# Fitting an antibody to phosphoribosyl-ATP pyrophosphatase

A tyrosine stands out from a helix lined with acidic side chains, offering a broad ring on a highly charged surface. It belongs to our target, phosphoribosyl-ATP pyrophosphatase from *Pseudomonas putida*, and the binder facing it is an antibody Fv. Every structure and outcome here is computed, not measured in the lab.

Target: MSDTLNRLAEVLEERKQAAPDSSYVASLYHKGLNKILEKLGEESVETIIAAKDAQISKDYSDVIYETADLWFHSLVMLSALGQHPQAVLDELERRFGLSGHDEKAARQPSA

Starting design: VH: QVQLVQSGAEVKKPGASVKVSCKAFGYTFTTYKIHWVRQAPGQGLEWVGWIRPKSGGTNYAQKFQGRVTMTRDTSISTAYMELSRLRSDDTAVYYCARDVYTIDTRRNFAYWGQGTMVTVSS VL: DIQMTQSPSSVSASVGDRVTIACRASQSKDDDFNWYQQRPGKAPQLLIYAAAILASGVPSRFSGSGSGTDFTLTINSLQPEDFATYYCQQAYPSLATFGGGTKLEIK

A model of the two together, with the target as the first chain:
């Protein structure tokens, strides 16, 4: 896992103890999971718009920016649910194993 | 300390062009957008556009498309805004501003230049 | 595009008064909502960010509130230095939109 994801997970955990009027993240925890989910949906739409705009402009800075914001709010959601981003990385790694290594093994047992 | 220092006042005739500079201090110039905002006498703030200093990429308000050009020189940490085919209603103070975005602050304009008065008179 | 409607356009008040300024966005994006103070002849200064968080050095008599499309700035117990023009702003990745401003004048 990249150092950035670890550092971000630590900061998000720390913000659970911060005053809601001192930090955006702390205000999200105070408002609760439904507000966090609302933000996640909004950032999904913003990311889609940025990607469509980049097809025309050939400037990808905004799509990277909005994708980072989408990832960020996903991490806030996971933290609010007591989950670490490593759990997501582990699931993605499991899928690599199924797509590459295990196809031959899965087809052979019937013989 | 983050500081934005703009070029001095300009007096221009209608039809001319003006180029305003904004020199950045106290941070890595290529990391943040520079926005330009203008304010006609007695009027409100009007966003003109932004430039990304690293790439040179720009985005302009539709009202200024075709008349404004934003550039930068990263070797001297300076952004520029050029407005062409000036009209009397382009008379305004022109500000540069740096955006800020962090996990705690969201997007805002925390740092502003001192402003550059551009007067367009016949 | 998102429009910002700010009201009132001006207000006359005395030192010690409480003043509330309203701003309405045409669409909801309350997390990127800011307030700026501008004294005559000066550049705007960030006053409140993220709808409700005071910028560094801003006195506690200022407060911001609101969500969705409706936001307010409140100044409790006005001081002489608070007579200025106030602007709301909604910021987006690709652009920013300012309200029309509210001029706060001494009565």

Binder residues carry VH or VL and are numbered sequentially along each chain. All other residues, including that tyrosine, Y65, are the target's.

At the start, CDR-H3 reaches Y65, Y24 and a hydrophobic patch of L8, V11 and F72. CDR-H2 meets S61 and D62, CDR-L1 pairs with K35 and K39, CDR-L2 rests on S22 and S23, and CDR-L3 lies against Y65 and E66. Each mutant is made from the running best and compared with it.

## VH R106G

Q: Does binding survive VH R106G intact?

A: Yes, it is predicted to stay about the same. The CDR-H3 arginine lies against Y24 and forms salt bridges with E43 and D69, whereas glycine only grazes Y24. The binder shifts and VH R52 picks up E66, which may compensate. The edit is not kept.

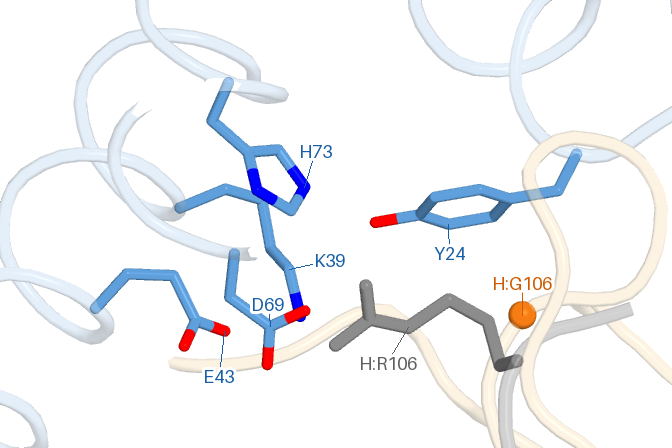
VH R106G near Y24, E43 and D69, with the old side chain gray, the new residue orange and target residues blue. Here and below, any dashes link polar atoms that lie close in one sampled model; some don't hold up in repeat predictions, and the text doesn't count them.

## VL P93R

Q: After VL P93R, does the binder attach better than before?

A: Yes, it is predicted to attach better. Proline in CDR-L3 rests on Y65 and E66. Arginine forms salt bridges with E46, D53 and E66, hydrogen-bonds to the E46 backbone, and lies along I49 and A50. A long, positive side chain appears to suit this acidic patch. The edit is carried forward.

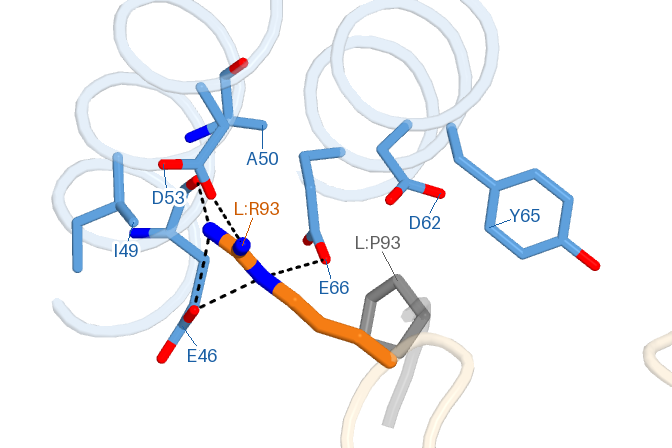
VL P93R among E46, I49, A50, D53 and E66.

## VH I103K and VL R93H

Q: Do VH I103K and VL R93H damage the interface?

A: Yes, predicted binding likely suffers. VH I103 sits on L8, V11 and F72, where lysine finds no lasting partner. VL H93 keeps only E46 from the arginine's network, and the binder shifts. Either loss could be responsible, and both edits are dropped.

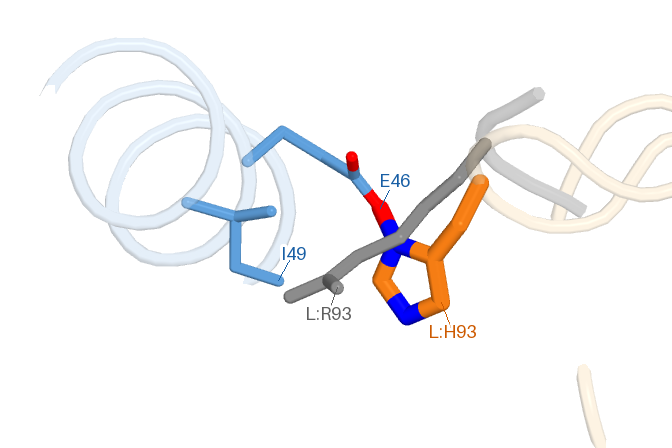
VL R93H beside E46 and I49, with the old binder laid onto the new pose.

## VH T105L and VL A50W

Q: Would VH T105L with VL A50W be a step backward?

A: Yes, modelled binding worsens. Neither residue at VH 105 holds the target. Tryptophan at VL 50 presses on Y24 and K39, where alanine only brushes Y24, but VH Y101 leaves Y65 and VL K29 loses its salt bridge to E46. Added bulk may unsettle the fit, though neither edit can be singled out. Neither is kept.

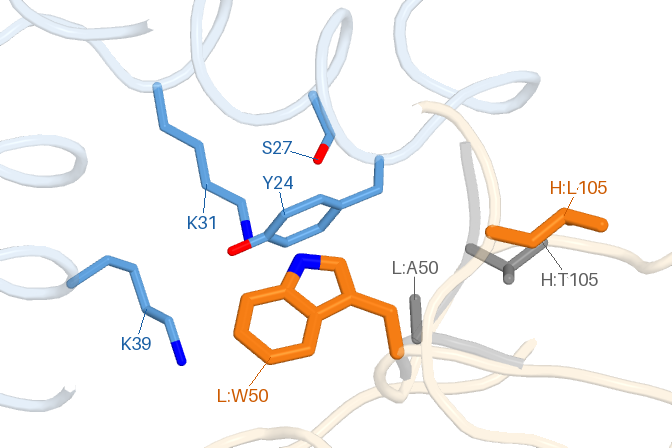
VL A50W and VH T105L with Y24, S27, K31 and K39.

## VL D32K and VL A52S

Q: True or false: with VL D32K and VL A52S, the binder falls behind the running best.

A: False; it is predicted to bind better. Neither original residue has a steady partner. Now VL K32 forms a salt bridge with E43, VL S52 skims D21 and K31, and the backbone of VL L54 bonds to that of D21. Reversing the charge beside an acid is a plausible cause, but the edits are only tested together. Both are carried forward.

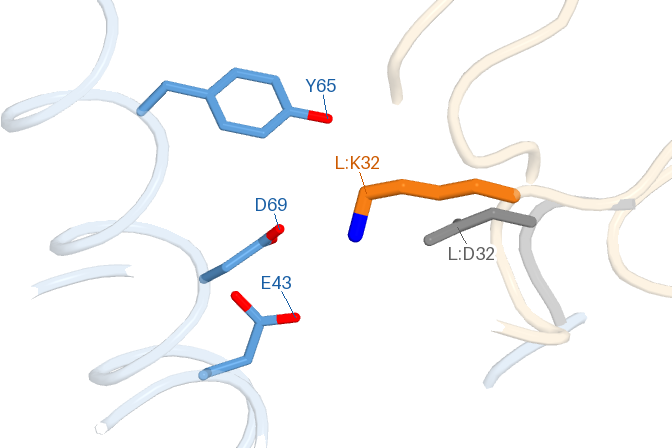
VL D32K near E43, Y65 and D69.

## VH R107F

Q: Does binding survive VH R107F intact?

A: Yes, essentially intact in the prediction. This CDR-H3 arginine leans on Y65, which phenylalanine hardly reaches, so offering one ring to another does not guarantee stacking. A new hydrogen bond from VL K32 to Y65 may help offset the loss. The arginine stays.

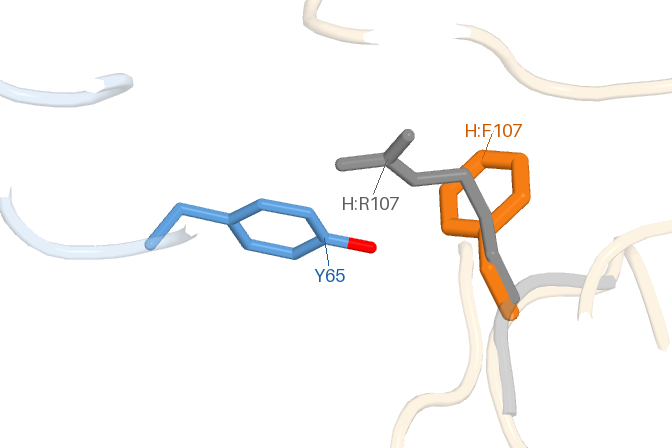
VH R107F beside Y65.

## VH D104I

Q: Does the binder attach better after VH D104I?

A: No, it is expected to attach about as before. Aspartate in CDR-H3 pairs with R15 and hydrogen-bonds to S23 and, backbone to backbone, Y24. Isoleucine settles on V11 instead. The position seems to straddle polar and hydrophobic surfaces, giving either chemistry a partner. The running best is unchanged.

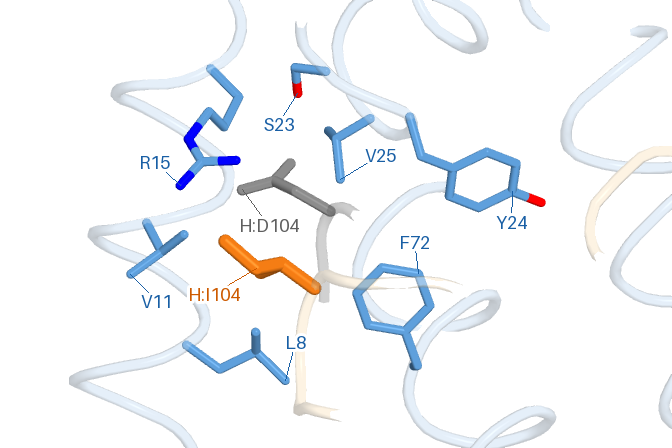
VH D104I with V11, R15, S23 and Y24.

## VL I53V and VL Y92T

Q: Do VL I53V and VL Y92T damage the interface?

A: No, they likely benefit predicted binding slightly. Valine in CDR-L2 keeps S22 and S23 while releasing D21 and Y24. Threonine in CDR-L3 gives up the tyrosine's packing and hydrogen bond with E46, while neighbouring VL R93 gains contact with D62 and E66. Smaller side chains may let that arginine settle better. Both edits are carried forward.

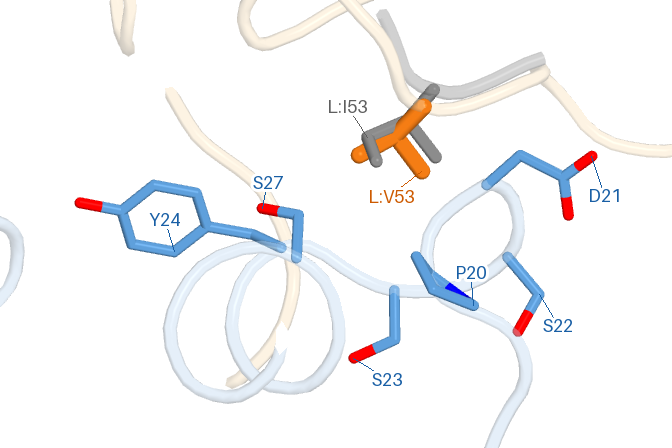
VL I53V beside D21, S22, S23 and Y24.

## VH Y101M

Q: Would VH Y101M be a step backward?

A: No, it is a small predicted step forward. Tyrosine and methionine both rest against Y65 from CDR-H3, so the contacts do not explain the gain. A flexible, nonpolar chain may simply follow the ring more comfortably. Methionine joins the running best.

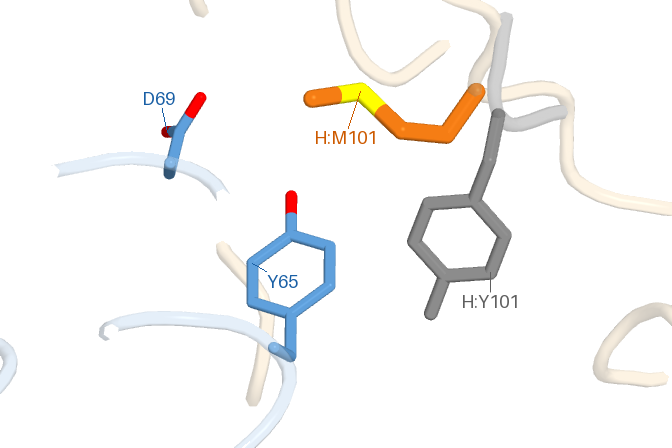
VH Y101M near Y65 and D69.

## VL D30S

Q: True or false: with VL D30S, the binder no longer binds as well as the running best.

A: False; it is computed to bind about as well. The CDR-L1 aspartate forms salt bridges with K31, K35 and K39, while serine merely brushes K35. Charged groups must shed water to pair, which may be why these bridges add so little. The edit is set aside.

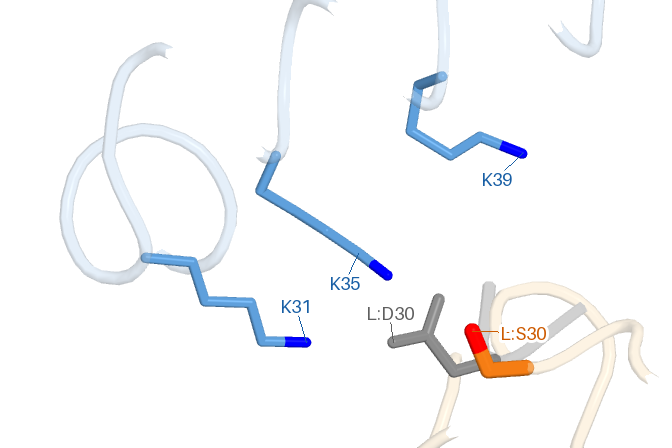
VL D30S facing K31, K35 and K39.

## VH R52F

Q: Does binding come through VH R52F intact?

A: Yes, predicted binding holds. Arginine in CDR-H2 touches S61 and pairs with D62. Phenylalanine gives up the salt bridge but lies against D59 and S61, apparently an even trade of charge for packing. The running best retains arginine.

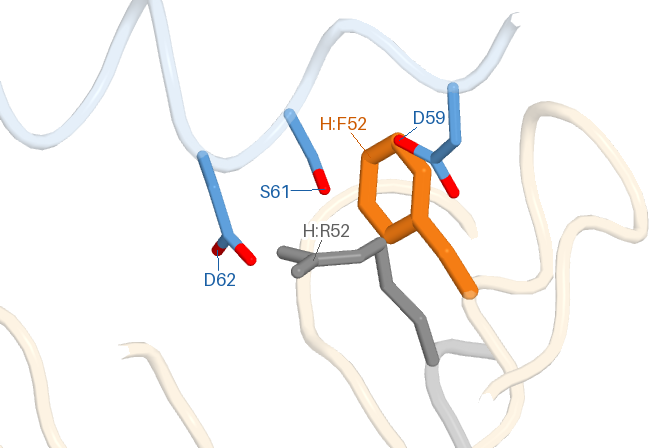
VH R52F beside D59, S61 and D62.

## VH G57N

Q: After VH G57N, does the binder attach better than before?

A: No, about as before in the prediction. Glycine has no steady contact, and asparagine reaches from CDR-H2 to touch and hydrogen-bond with D59, in a target loop. Meanwhile VL R93 loses its salt bridge to D62, perhaps cancelling any benefit. The edit is not kept.

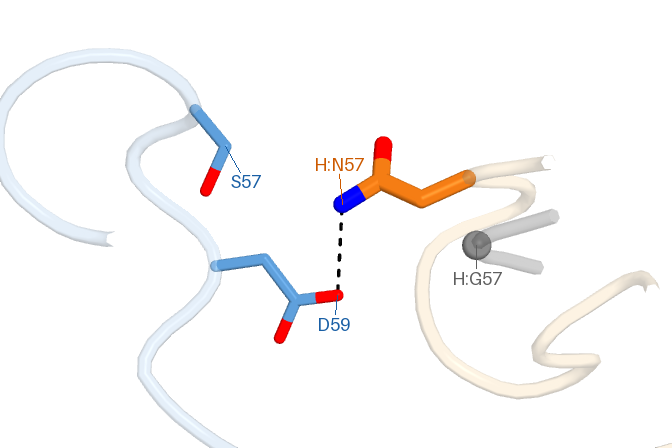
VH G57N near the target's S57 and D59.

## VH I103V

Q: Does VH I103V damage the interface?

A: No, modelled binding likely holds. Isoleucine now rests on L8, and the shorter valine only skims L8, V11, R15 and F72. Neighbouring VH D104 gains packing on Y24 and F72, so the loop seems able to adjust to a smaller hydrophobic residue. Isoleucine stays.

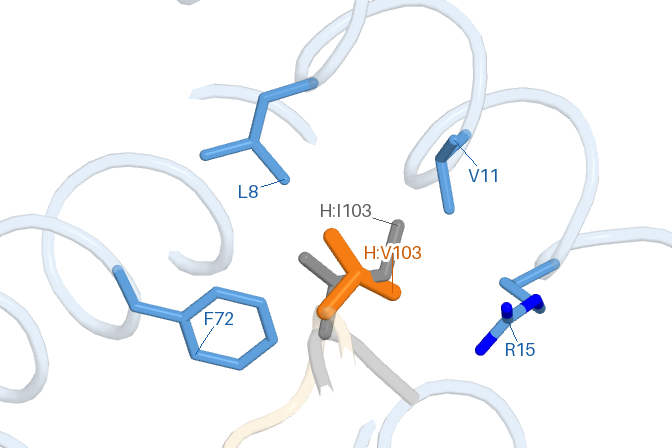
VH I103V with L8, V11, R15 and F72.

## VL V53Y

Q: Would VL V53Y be a step backward?

A: Yes, predicted binding worsens sharply. Valine sits compactly on S22 and S23. Tyrosine lies on D21 and S23 and hydrogen-bonds to S27 and the P20 backbone, while salt bridges from VH R52 to D62 and VL D30 to K31 disappear. Other mutants lose those bridges harmlessly, so the contacts hardly explain so large a fall. The ring may be too bulky for this loop, and valine remains.

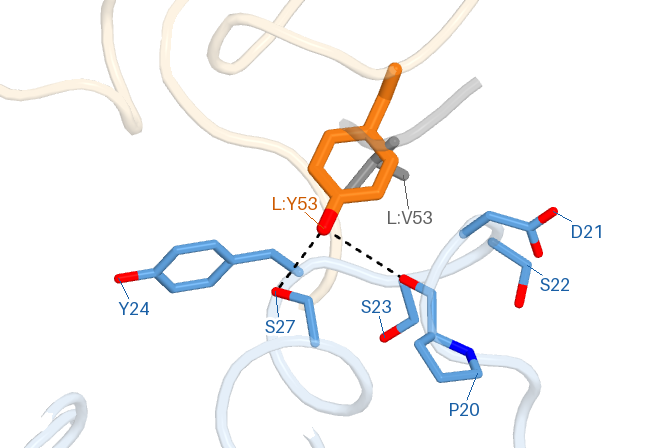
VL V53Y beside P20, D21, S22, S23 and S27.

## VH R106P and VL D30S

Q: True or false: with VH R106P and VL D30S, the binder no longer matches the running best.

A: True, it is predicted to bind less well. Proline keeps Y24 but loses the salt bridge to D69, and serine lets go of K31, K35 and K39. Since VL D30S alone changes little, the cost seems to come from adding proline in this setting. Both edits are dropped.

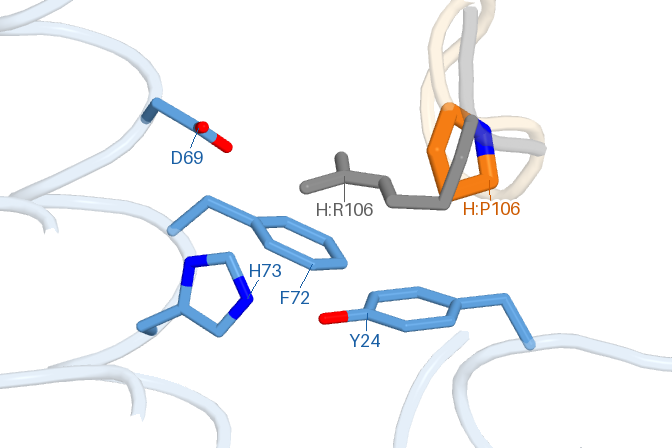
VH R106P near Y24, D69, F72 and H73.

## VH S55N and VL D30S

Q: Does binding survive VH S55N with VL D30S?

A: Yes, the prediction is about level. Asparagine in CDR-H2 turns a glancing contact with D59 into a hydrogen bond, while VL S30 again leaves the lysines. As VL D30S is neutral alone, the new bond appears to be worth little. Neither edit is kept.

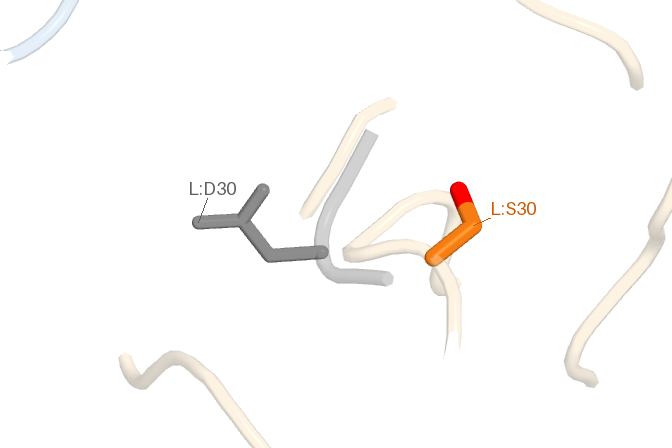
VL D30S, with the old binder laid onto the new pose and no target residue close enough to draw.

## VH S55H and VH R106V

Q: Does the binder attach better with VH S55H and VH R106V?

A: No, it is expected to attach less well. Histidine loses the serine's faint touch on D59, and valine retains Y24 but cannot pair with D69. The salt bridge from VH R52 to D62 also goes. These losses may add up, but the blame cannot be divided. Both edits are discarded.

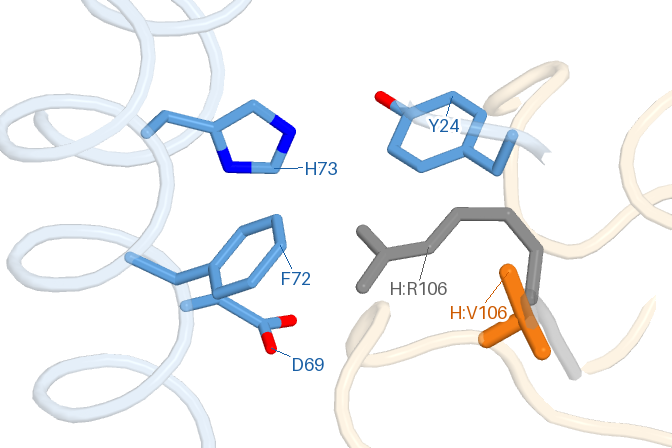
VH R106V with Y24, D69, F72 and H73.

## VH M101Y and VH R106P

Q: Do VH M101Y and VH R106P damage the interface?

A: No, predicted binding likely holds. The restored tyrosine lies on Y65 as methionine does, and proline again keeps Y24 while giving up D69. The cost of replacing VH R106 therefore seems to depend on the accompanying edit, in a way the contacts leave unclear. The running best stands.

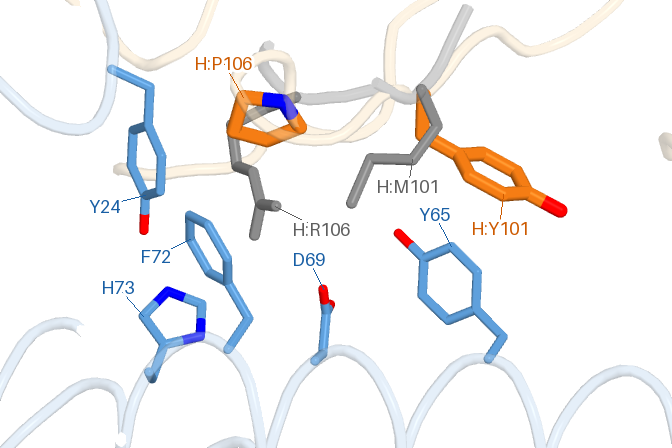
VH R106P and VH M101Y near Y24, Y65 and D69.

## The final design

The overall best is the mutant that introduces VH Y101M, which also carries VL D32K, VL A52S, VL I53V, VL Y92T and VL P93R. It is predicted to bind far better than the start, with moderate confidence in the modelled interface.

Final design: VH: QVQLVQSGAEVKKPGASVKVSCKAFGYTFTTYKIHWVRQAPGQGLEWVGWIRPKSGGTNYAQKFQGRVTMTRDTSISTAYMELSRLRSDDTAVYYCARDVMTIDTRRNFAYWGQGTMVTVSS VL: DIQMTQSPSSVSASVGDRVTIACRASQSKDDKFNWYQQRPGKAPQLLIYAASVLASGVPSRFSGSGSGTDFTLTINSLQPEDFATYYCQQATRSLATFGGGTKLEIK

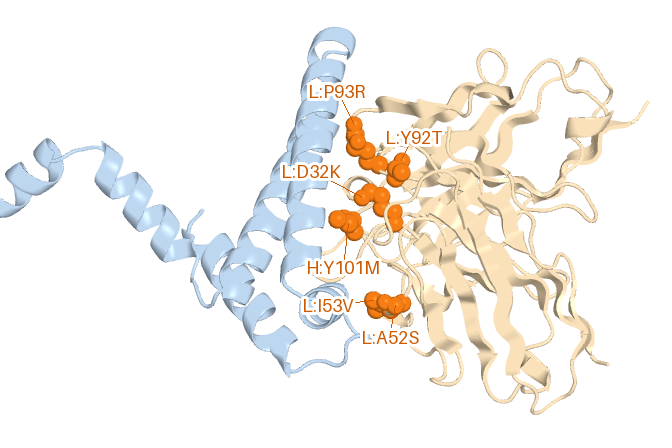
The whole final complex, with the target pale blue, the binder pale orange and side chains that differ from the start as orange spheres.

## What this target wants

The predictions favor positive side chains facing the acidic helices. The clearest case is arginine at VL 93, which ends up reaching E46, D62 and E66. Lysine at VL 32, opposite E43, is favored together with serine at VL 52.

They also favor a compact CDR-L2, with valine at VL 53 on S22 and S23 and alanine at VL 50 on Y24. In CDR-H3, methionine at VH 101 has a slight edge against Y65, and isoleucine or valine at VH 103 suits the patch around L8. Arginine at VH 106, spanning Y24 and D69, is a safe choice, though sometimes replaceable.

VH R52, VH D104 and VL D30 supply salt bridges, yet each can be replaced singly at little predicted cost, and extra hydrogen bonds to D59 bring no clear gain. The predictions argue most strongly against tyrosine at VL 53. On the weaker evidence of paired edits, they also discourage tryptophan at VL 50, lysine at VH 103 and histidine at VL 93.